# Designing a Two-Helix Binder for a Thioredoxin-Like Surface

How does a small protein hold a surface that is greasy in one place, charged in another and lined with exposed backbone in a third? That is the problem posed by phloem sap 13 kDa protein 1 from Cyperoideae, whose sequence carries the Trp-Cys-Pro-Pro-Cys motif typical of thioredoxins. Nonpolar side chains want nonpolar partners, charges want opposite charges, and backbone groups want hydrogen bonds. The binder is a 64-residue minibinder that meets the target with two helices.

Structures and outcomes alike are computed, not measured: each effect on binding comes from scoring the interface in a predicted structure.

Target: MAPFPNSVKAPKKLQNPFFSQQKKKKKKKKEPKPDLNRAKMADHGNVVVVSSTQHFKEKVEEAKGANKLVVIDFTATWCPPCRFIAPVFEALSKQFPDVVFLKVDVDEQKEVAQEYEVSAMPTFAFLKDGVKIDEIVGADKTSLETKVVQYATSV

Starting binder: SDRRRERRELRRQMRETRREYRRIIREAGRGGDSPENRRIIRFARRSMEHQMRFLRRQLRELRQ

Computed backbone of the complex, before any changes:
Amino acid sequence: MAPFPNSVKAPKKLQNPFFSQQKKKKKKKKEPKPDLNRAKMADHGNVVVVSSTQHFKEKVEEAKGANKLVVIDFTATWCPPCRFIAPVFEALSKQFPDVVFLKVDVDEQKEVAQEYEVSAMPTFAFLKDGVKIDEIVGADKTSLETKVVQYATSV
Amino acid sequence: SDRRRERRELRRQMRETRREYRRIIREAGRGGDSPENRRIIRFARRSMEHQMRFLRRQLRELRQ
């Protein structure tokens, strides 16, 4: 039987994040800002976009020396749930300015993704003292919000 | 009721999740057989499985 029509557009119920994005051009807009801590001034919230393995290691060491929680969003550009949970991650970064929020693209930072054994996106990892203490696999907004509150208030 | 509406919405999300990830897998397969494309396919398949598991759990909780 023929596949159903191309009404993948959607019924209105959508909604959801997964499919409304196809029209945006994927320009690489990486303004290269900042591999430094200026990220919290120039991008979406205070999220630091990791640009290299060394940049990642520096941010984790900085956070460790400052006794700050690190939350890592392991993501990919082709991952629809990653795109739609990204605003939640960005909003949390504004709400918890003393927590370090890192974004790691698994296709650009393969060594970091391998070190953390990431096999599905999105994956959120929580680090204290340079050590992963927890993770969330999947676009689970409630768990992400709950765990950030939990670990940020116990730091 | 609200629970029926939420279940219907979750089932729609499950269907759309499978459709989107299957498209990603198919497009990566069309780009040729390379280590990079195999890696994308593996990640997409596992990401779909995790998202589907999450949505199925949400659906089960609404049936209580």

In the starting model, binder helix 1 lays Tyr21 on the target's Pro80 and Pro81, and Ile24 on its Trp78 and Pro80. On helix 2, Phe43 reaches the target's Trp78, Val106, Ser119 and Met121, while His50 covers Ala120 and Val137. Arg39 forms a salt bridge with the target's Asp107 and hydrogen-bonds to the backbone of Val106. This design is the first "current lead"; each trial is compared with the lead of its moment.

## Trial 1: p.Arg19Trp, p.Glu20Ile, p.Tyr21Val and p.Ser47Tyr

The first trial combines p.Arg19Trp, p.Glu20Ile and p.Tyr21Val on helix 1 with p.Ser47Tyr on helix 2. The calculation predicts a large loss, and the current lead stays. In the lead, Arg19 has no lasting target contact and Glu20 only grazes Pro80, but Tyr21 covers Pro80 and Pro81, and Ser47 sits on Ala120 and hydrogen-bonds to the backbone of Met121. The model cannot place the variant reliably, so its contacts cannot say which mutation matters.

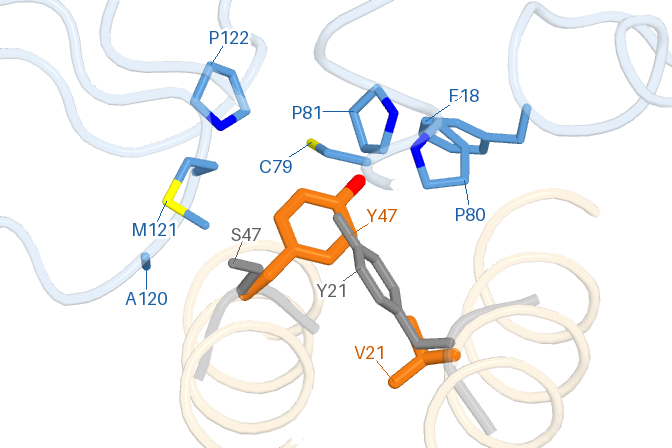
Close-up of p.Ser47Tyr and p.Tyr21Val, with the variant laid onto the earlier design's pose; the old side chains are gray, the new ones orange, and target residues including Pro80, Pro81, Ala120 and Met121 blue. Dashes in these pictures mark polar contacts in a single prediction; the text counts only contacts that most of the models share.

## Trial 2: p.Gln51Phe

On helix 2, p.Gln51Phe replaces a polar side chain with an aromatic one. The modelled interface improves, and the mutation is carried forward. Gln51 hydrogen-bonds to the backbone of the target's Ala139; Phe51 gives that up and packs against Pro81 and Ala139 instead. A nonpolar ring probably suits these nonpolar neighbors better. The pose also shifts, and the binder's Glu20 gains a salt bridge with the target's Arg83, which may contribute.

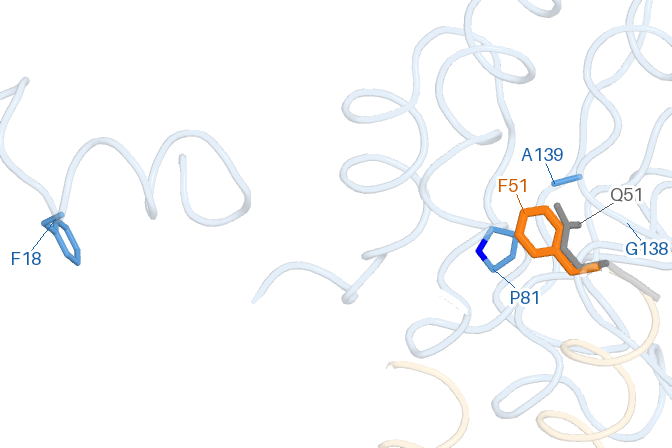
Close-up of p.Gln51Phe with the target's Phe18, Pro81, Gly138 and Ala139.

## Trial 3: p.Arg39Ala

The mutation p.Arg39Ala, on helix 2, cuts a long charged side chain down to a methyl group. Computed binding goes down sharply, so Arg39 is kept. In the lead it pairs with the target's Asp107, hydrogen-bonds to the backbone of Val106 and lies along Lys110, despite the like charge there. Ala39 has no lasting contact. The pose moves, and the binder's Glu36 loses its salt bridge with Lys110. Losing the charge that answers Asp107 is a likely cause.

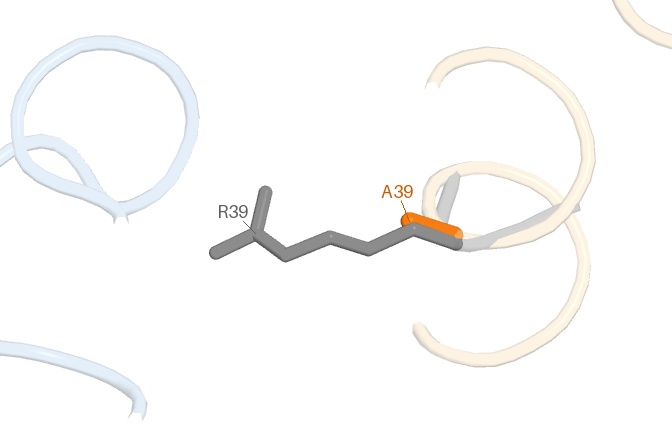
Close-up of p.Arg39Ala, with the old binder laid onto the new pose; no target residue is close enough to be drawn.

## Trial 4: p.Glu20Asp, p.Ile40Val, p.Arg46Lys and p.Ser47His

Here p.Glu20Asp on helix 1 joins p.Ile40Val, p.Arg46Lys and p.Ser47His on helix 2. The set is strongly disfavored by the calculation, and the lead is unchanged. Before mutation, Glu20 packs on Pro80 and pairs with Arg83, Ile40 touches Trp78, Arg46 covers Ser119, and Ser47 contacts Ala120 and the backbone of Met121. Three of the four mutations are chemically mild, yet the model finds no dependable placement for the variant. No single cause can be drawn from that.

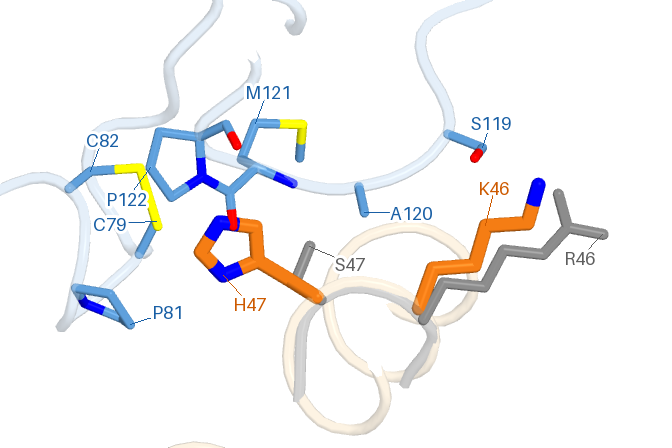
Close-up of p.Ser47His and p.Arg46Lys, with the variant laid onto the earlier design's pose, near the target's Pro81, Ser119, Ala120 and Met121.

## Trial 5: p.Glu20Leu, p.Arg39Glu, p.Phe43Leu and p.Phe51Tyr

This trial pairs p.Glu20Leu on helix 1 with p.Arg39Glu, p.Phe43Leu and p.Phe51Tyr on helix 2. The modelled interaction gets much weaker, and the lead stands. Leu20 still covers Pro80 but cannot pair with Arg83. Glu39 makes none of Arg39's contacts; an acid facing the target's Asp107 would be expected to repel it. Leu43 keeps Trp78, Ser119 and Met121 but drops Val106, while Tyr51 holds the same two residues as Phe51. The four effects cannot be separated.

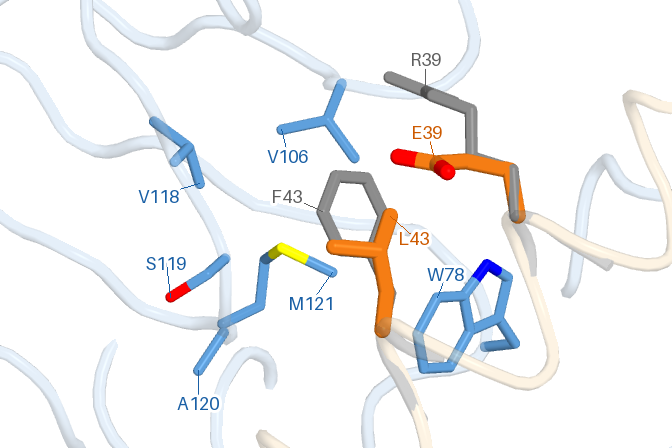
Close-up of p.Phe43Leu and p.Arg39Glu, with the old binder laid onto the new pose, near the target's Trp78, Val106, Ser119 and Met121.

## Trial 6: p.Phe43Trp, p.Ala44Ile, p.His50Trp and p.Phe54Met

Four helix 2 positions change: p.Phe43Trp, p.Ala44Ile, p.His50Trp and p.Phe54Met. The result is a large predicted loss, and none is adopted. Locally little seems amiss: Trp43, Ile44 and Trp50 touch the same target residues as their predecessors, and Met54 adds Ala139 to Asp140. But the pose shifts. Ser47 moves onto Trp78, Arg39 loses Asp107 and the Val106 backbone, and Glu36 loses Lys110. The added bulk at three positions may push the helix away from its polar partners.

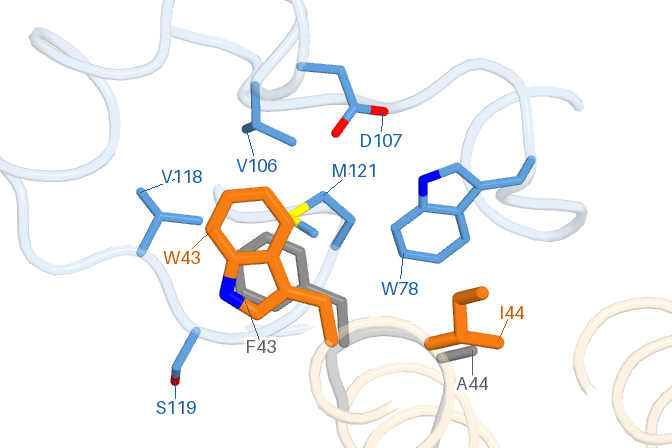
Close-up of p.Phe43Trp and p.Ala44Ile, with the old binder laid onto the new pose, near the target's Trp78, Val106, Asp107 and Met121.

## Trial 7: p.Phe51Asp

Position 51 is tested again with p.Phe51Asp, an acid in place of the aromatic ring. Computed binding drops steeply, and Phe51 remains. The ring covers the target's Pro81 and Ala139; Asp51 keeps only Pro81. A small, charged side chain is probably a poor match for this nonpolar spot.

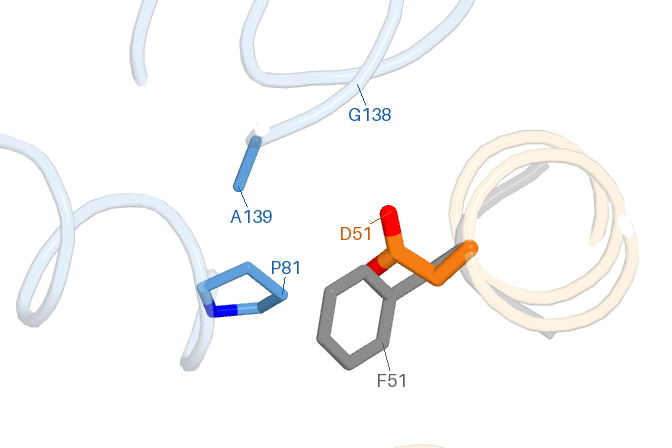
Close-up of p.Phe51Asp with the target's Pro81, Gly138 and Ala139.

## Trial 8: p.Ile40Lys

On helix 2, p.Ile40Lys trades a nonpolar side chain for a long, positively charged one. It is favored by the calculation and becomes part of the current lead. Ile40 and Lys40 both pack on the target's Trp78, so the contacts do not explain the gain. They do show that lysine, whose chain is largely hydrocarbon, can keep this aromatic contact.

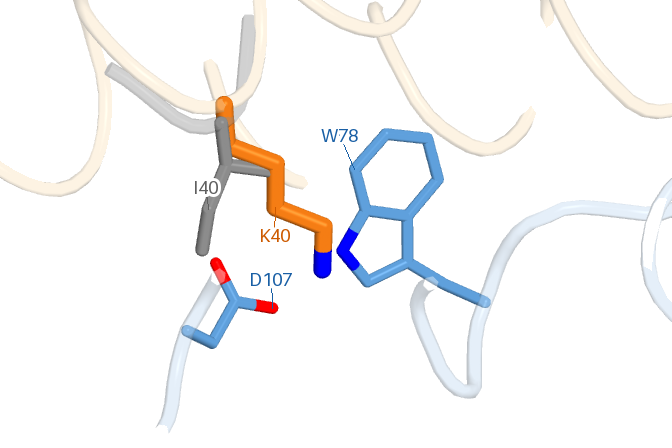
Close-up of p.Ile40Lys with the target's Trp78 and Asp107.

## Trial 9: p.Tyr21Phe, p.Phe43Leu, p.His50Ile and p.Phe54Tyr

The mutation p.Tyr21Phe on helix 1 is combined with p.Phe43Leu, p.His50Ile and p.Phe54Tyr on helix 2. There is a predicted gain, and all four are carried forward together. Phe21 keeps Pro80 and Pro81, and Tyr54 keeps Asp140. Leu43 gives up Val106 but holds Trp78, Ser119 and Met121. Ile50 leaves Ala120 and stays on Val137, a nonpolar pairing that may help. Nearby, Arg46 takes up contact with Ala120 as Ser47 loses it. Which mutation deserves the credit is unknown.

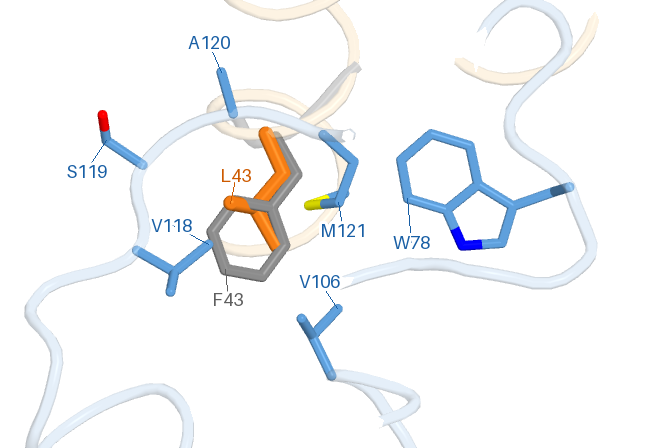
Close-up of p.Phe43Leu with target residues including Trp78, Val106, Ser119 and Met121.

## Trial 10: p.Glu6Arg, p.Gln13Leu, p.Arg39Leu and p.Glu61Lys

Helix 1 receives p.Glu6Arg and p.Gln13Leu; helix 2 receives p.Arg39Leu and p.Glu61Lys. The modelled interface is essentially unchanged, and the lead is retained. Positions 6 and 61 have no lasting target contact before or after, and Leu13 stays on Phe84 as Gln13 did. Leu39, however, loses every contact of Arg39, and Glu36 again loses Lys110. Tyr54 gains Phe84, which may compensate in part. Unlike p.Arg39Ala in the earlier lead, this loss carries no visible net cost.

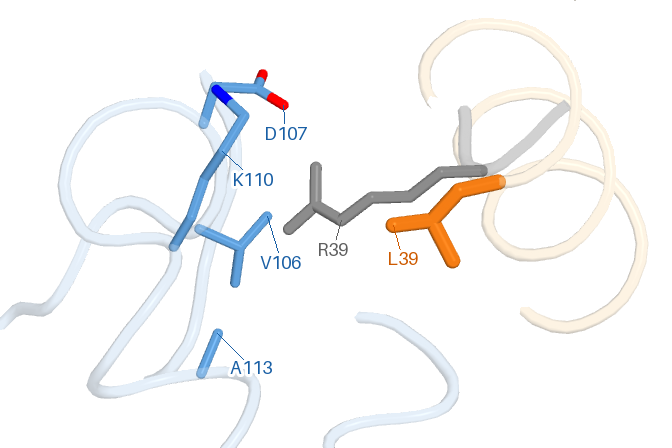
Close-up of p.Arg39Leu with the target's Val106, Asp107, Lys110 and Ala113.

## Trial 11: p.Ile24Leu

On helix 1, p.Ile24Leu exchanges two nonpolar side chains of equal size but different branching. The modelled interface deteriorates, and Ile24 stays. Both residues pack on the target's Trp78, so the contacts alone do not account for the loss. The difference in side-chain shape may matter.

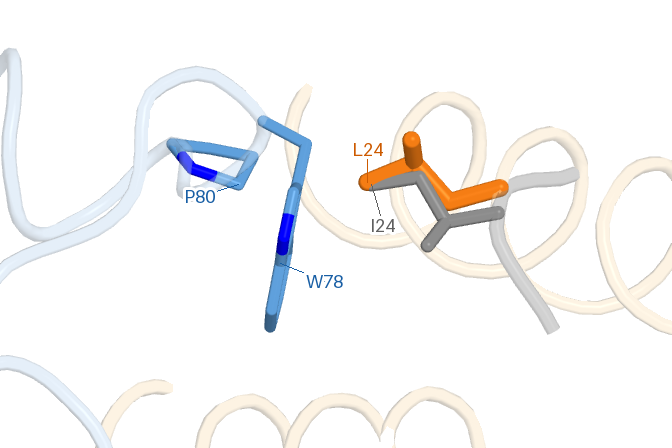
Close-up of p.Ile24Leu with the target's Trp78 and Pro80.

## Trial 12: p.Phe21Tyr, p.Arg39Gln, p.Arg46Glu and p.Ile50Phe

This set joins p.Phe21Tyr on helix 1 to p.Arg39Gln, p.Arg46Glu and p.Ile50Phe on helix 2. Computed binding goes down by a large margin, and the lead holds. Tyr21 adds Trp78 to the two prolines, and Phe50 adds Ala120 to Val137. Against that, Gln39 has none of Arg39's contacts, Glu46 merely grazes Ser119 and Ala120, and the unmutated Phe51 loses Phe84. Uncharged Gln39 cannot pair with Asp107, which may contribute, though Trial 10 shows that this loss need not be costly.

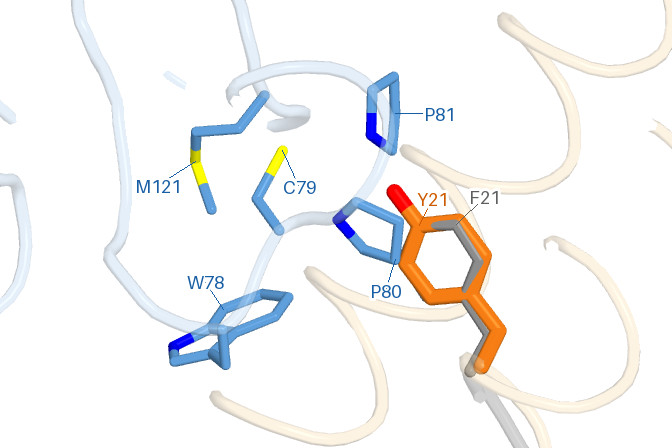
Close-up of p.Phe21Tyr with target residues including Trp78, Pro80, Pro81 and Met121.

## Trial 13: p.Asp33Asn

In the loop joining the helices, p.Asp33Asn removes a negative charge. The calculation registers no real change, and Asp33 is kept. Neither residue has a lasting contact with the target, which fits the result.

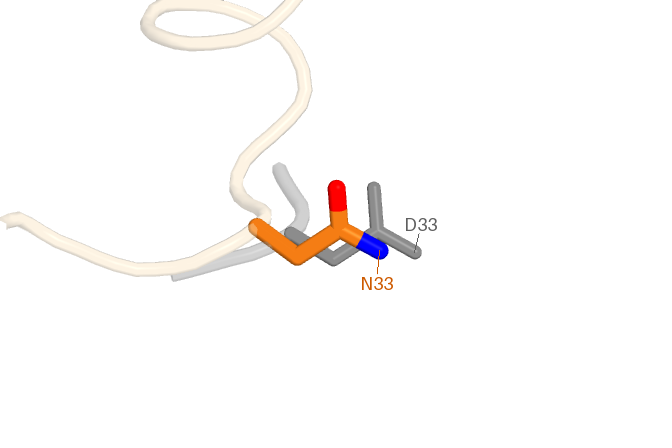
Close-up of p.Asp33Asn; no target residue is close enough to be drawn.

## Trial 14: p.Glu6Arg

Near the start of helix 1, p.Glu6Arg reverses a charge. Predicted binding stays level, and the lead keeps Glu6. Neither side chain has a lasting target contact, so even this reversal has little to act on.

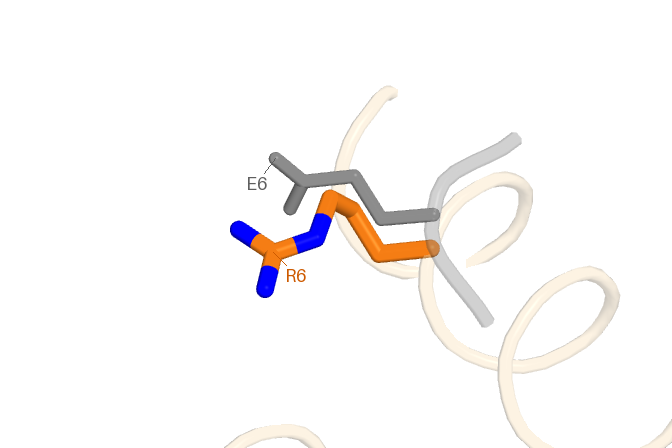
Close-up of p.Glu6Arg; no target residue is close enough to be drawn.

## Trial 15: p.Gln13Leu

Also on helix 1, p.Gln13Leu swaps a polar side chain for a nonpolar one. The modelled interaction is about as strong as before, and Gln13 remains. Gln13 packs on the target's Phe84; Leu13 does too, and adds Phe4. That extra contact brings no clear predicted benefit.

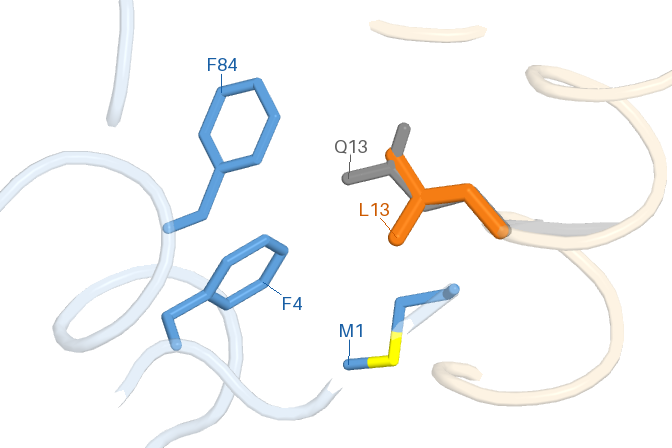
Close-up of p.Gln13Leu with the target's Met1, Phe4 and Phe84.

## Trial 16: p.Phe21Leu, p.Arg39Phe, p.Leu43Gly and p.Ala44Tyr

The mutation p.Phe21Leu on helix 1 comes with p.Arg39Phe, p.Leu43Gly and p.Ala44Tyr on helix 2. The set brings a large predicted loss and is not adopted. Leu21 and Phe39 have no lasting contact, and Gly43, with no side chain to pack, only brushes Ser119 and Ala120. Tyr44 holds Trp78 and adds Met121. As the pose shifts, Ser47 reaches Met121 and Met48 reaches both prolines, but Glu20 loses Arg83, Lys40 loses Trp78 and Ile50 loses Val137. Those losses plausibly outweigh the gains.

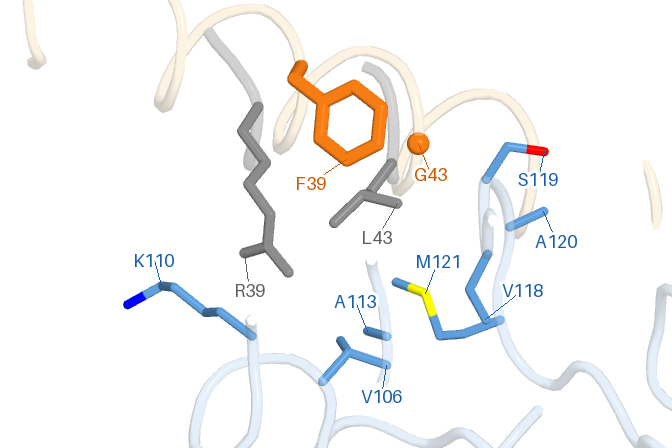
Close-up of p.Leu43Gly and p.Arg39Phe with target residues including Val106, Lys110, Ser119 and Met121.

## The final design

The best design is the lead established in Trial 9. It differs from the start by p.Tyr21Phe, p.Ile40Lys, p.Phe43Leu, p.His50Ile, p.Gln51Phe and p.Phe54Tyr, and its predicted interface is far better than the starting one.

Final binder: SDRRRERRELRRQMRETRREFRRIIREAGRGGDSPENRRKIRLARRSMEIFMRYLRRQLRELRQ

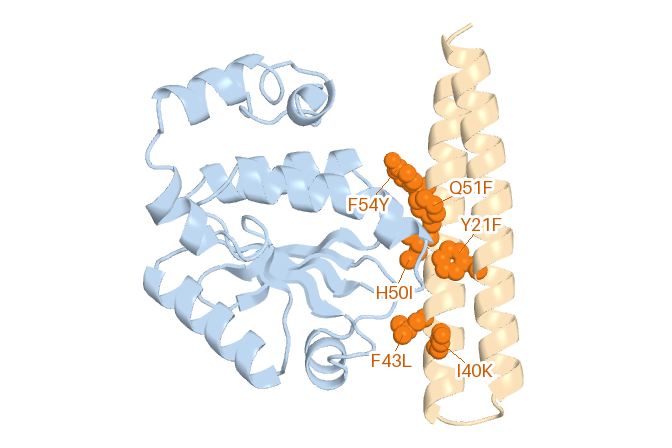
The whole final complex, with the target pale blue, the binder pale orange, and the side chains that differ from the start shown as orange spheres.

## What this target wants from a binder

The predictions favor a nonpolar core framed by charge pairs. Position 51 gives the clearest lesson: beside the target's Pro81 and Ala139, Phe is preferred to Gln, and Asp is to be avoided. Near Trp78, single mutations favor Lys over Ile at position 40, and Ile over Leu at position 24.

Other preferences rest on combined mutations and are less certain. Phe21 on the two prolines, Leu43 on Trp78 and Met121, Ile50 on Val137 and Tyr54 by Asp140 arrived together in a favorable set. Ala44 is best left small for now, since Ile and Tyr there appeared only in unfavorable sets. The same caution covers Glu20, which pairs with Arg83, and Arg46 and Ser47, near Ala120 and Met121.

At position 39, Arg is the safest choice, because it answers Asp107 and Ala was costly on its own. The need is not absolute, as Leu was tolerated within one set. Positions 6, 13 and 33 accept the single mutations tried, so they offer freedom but little predicted gain.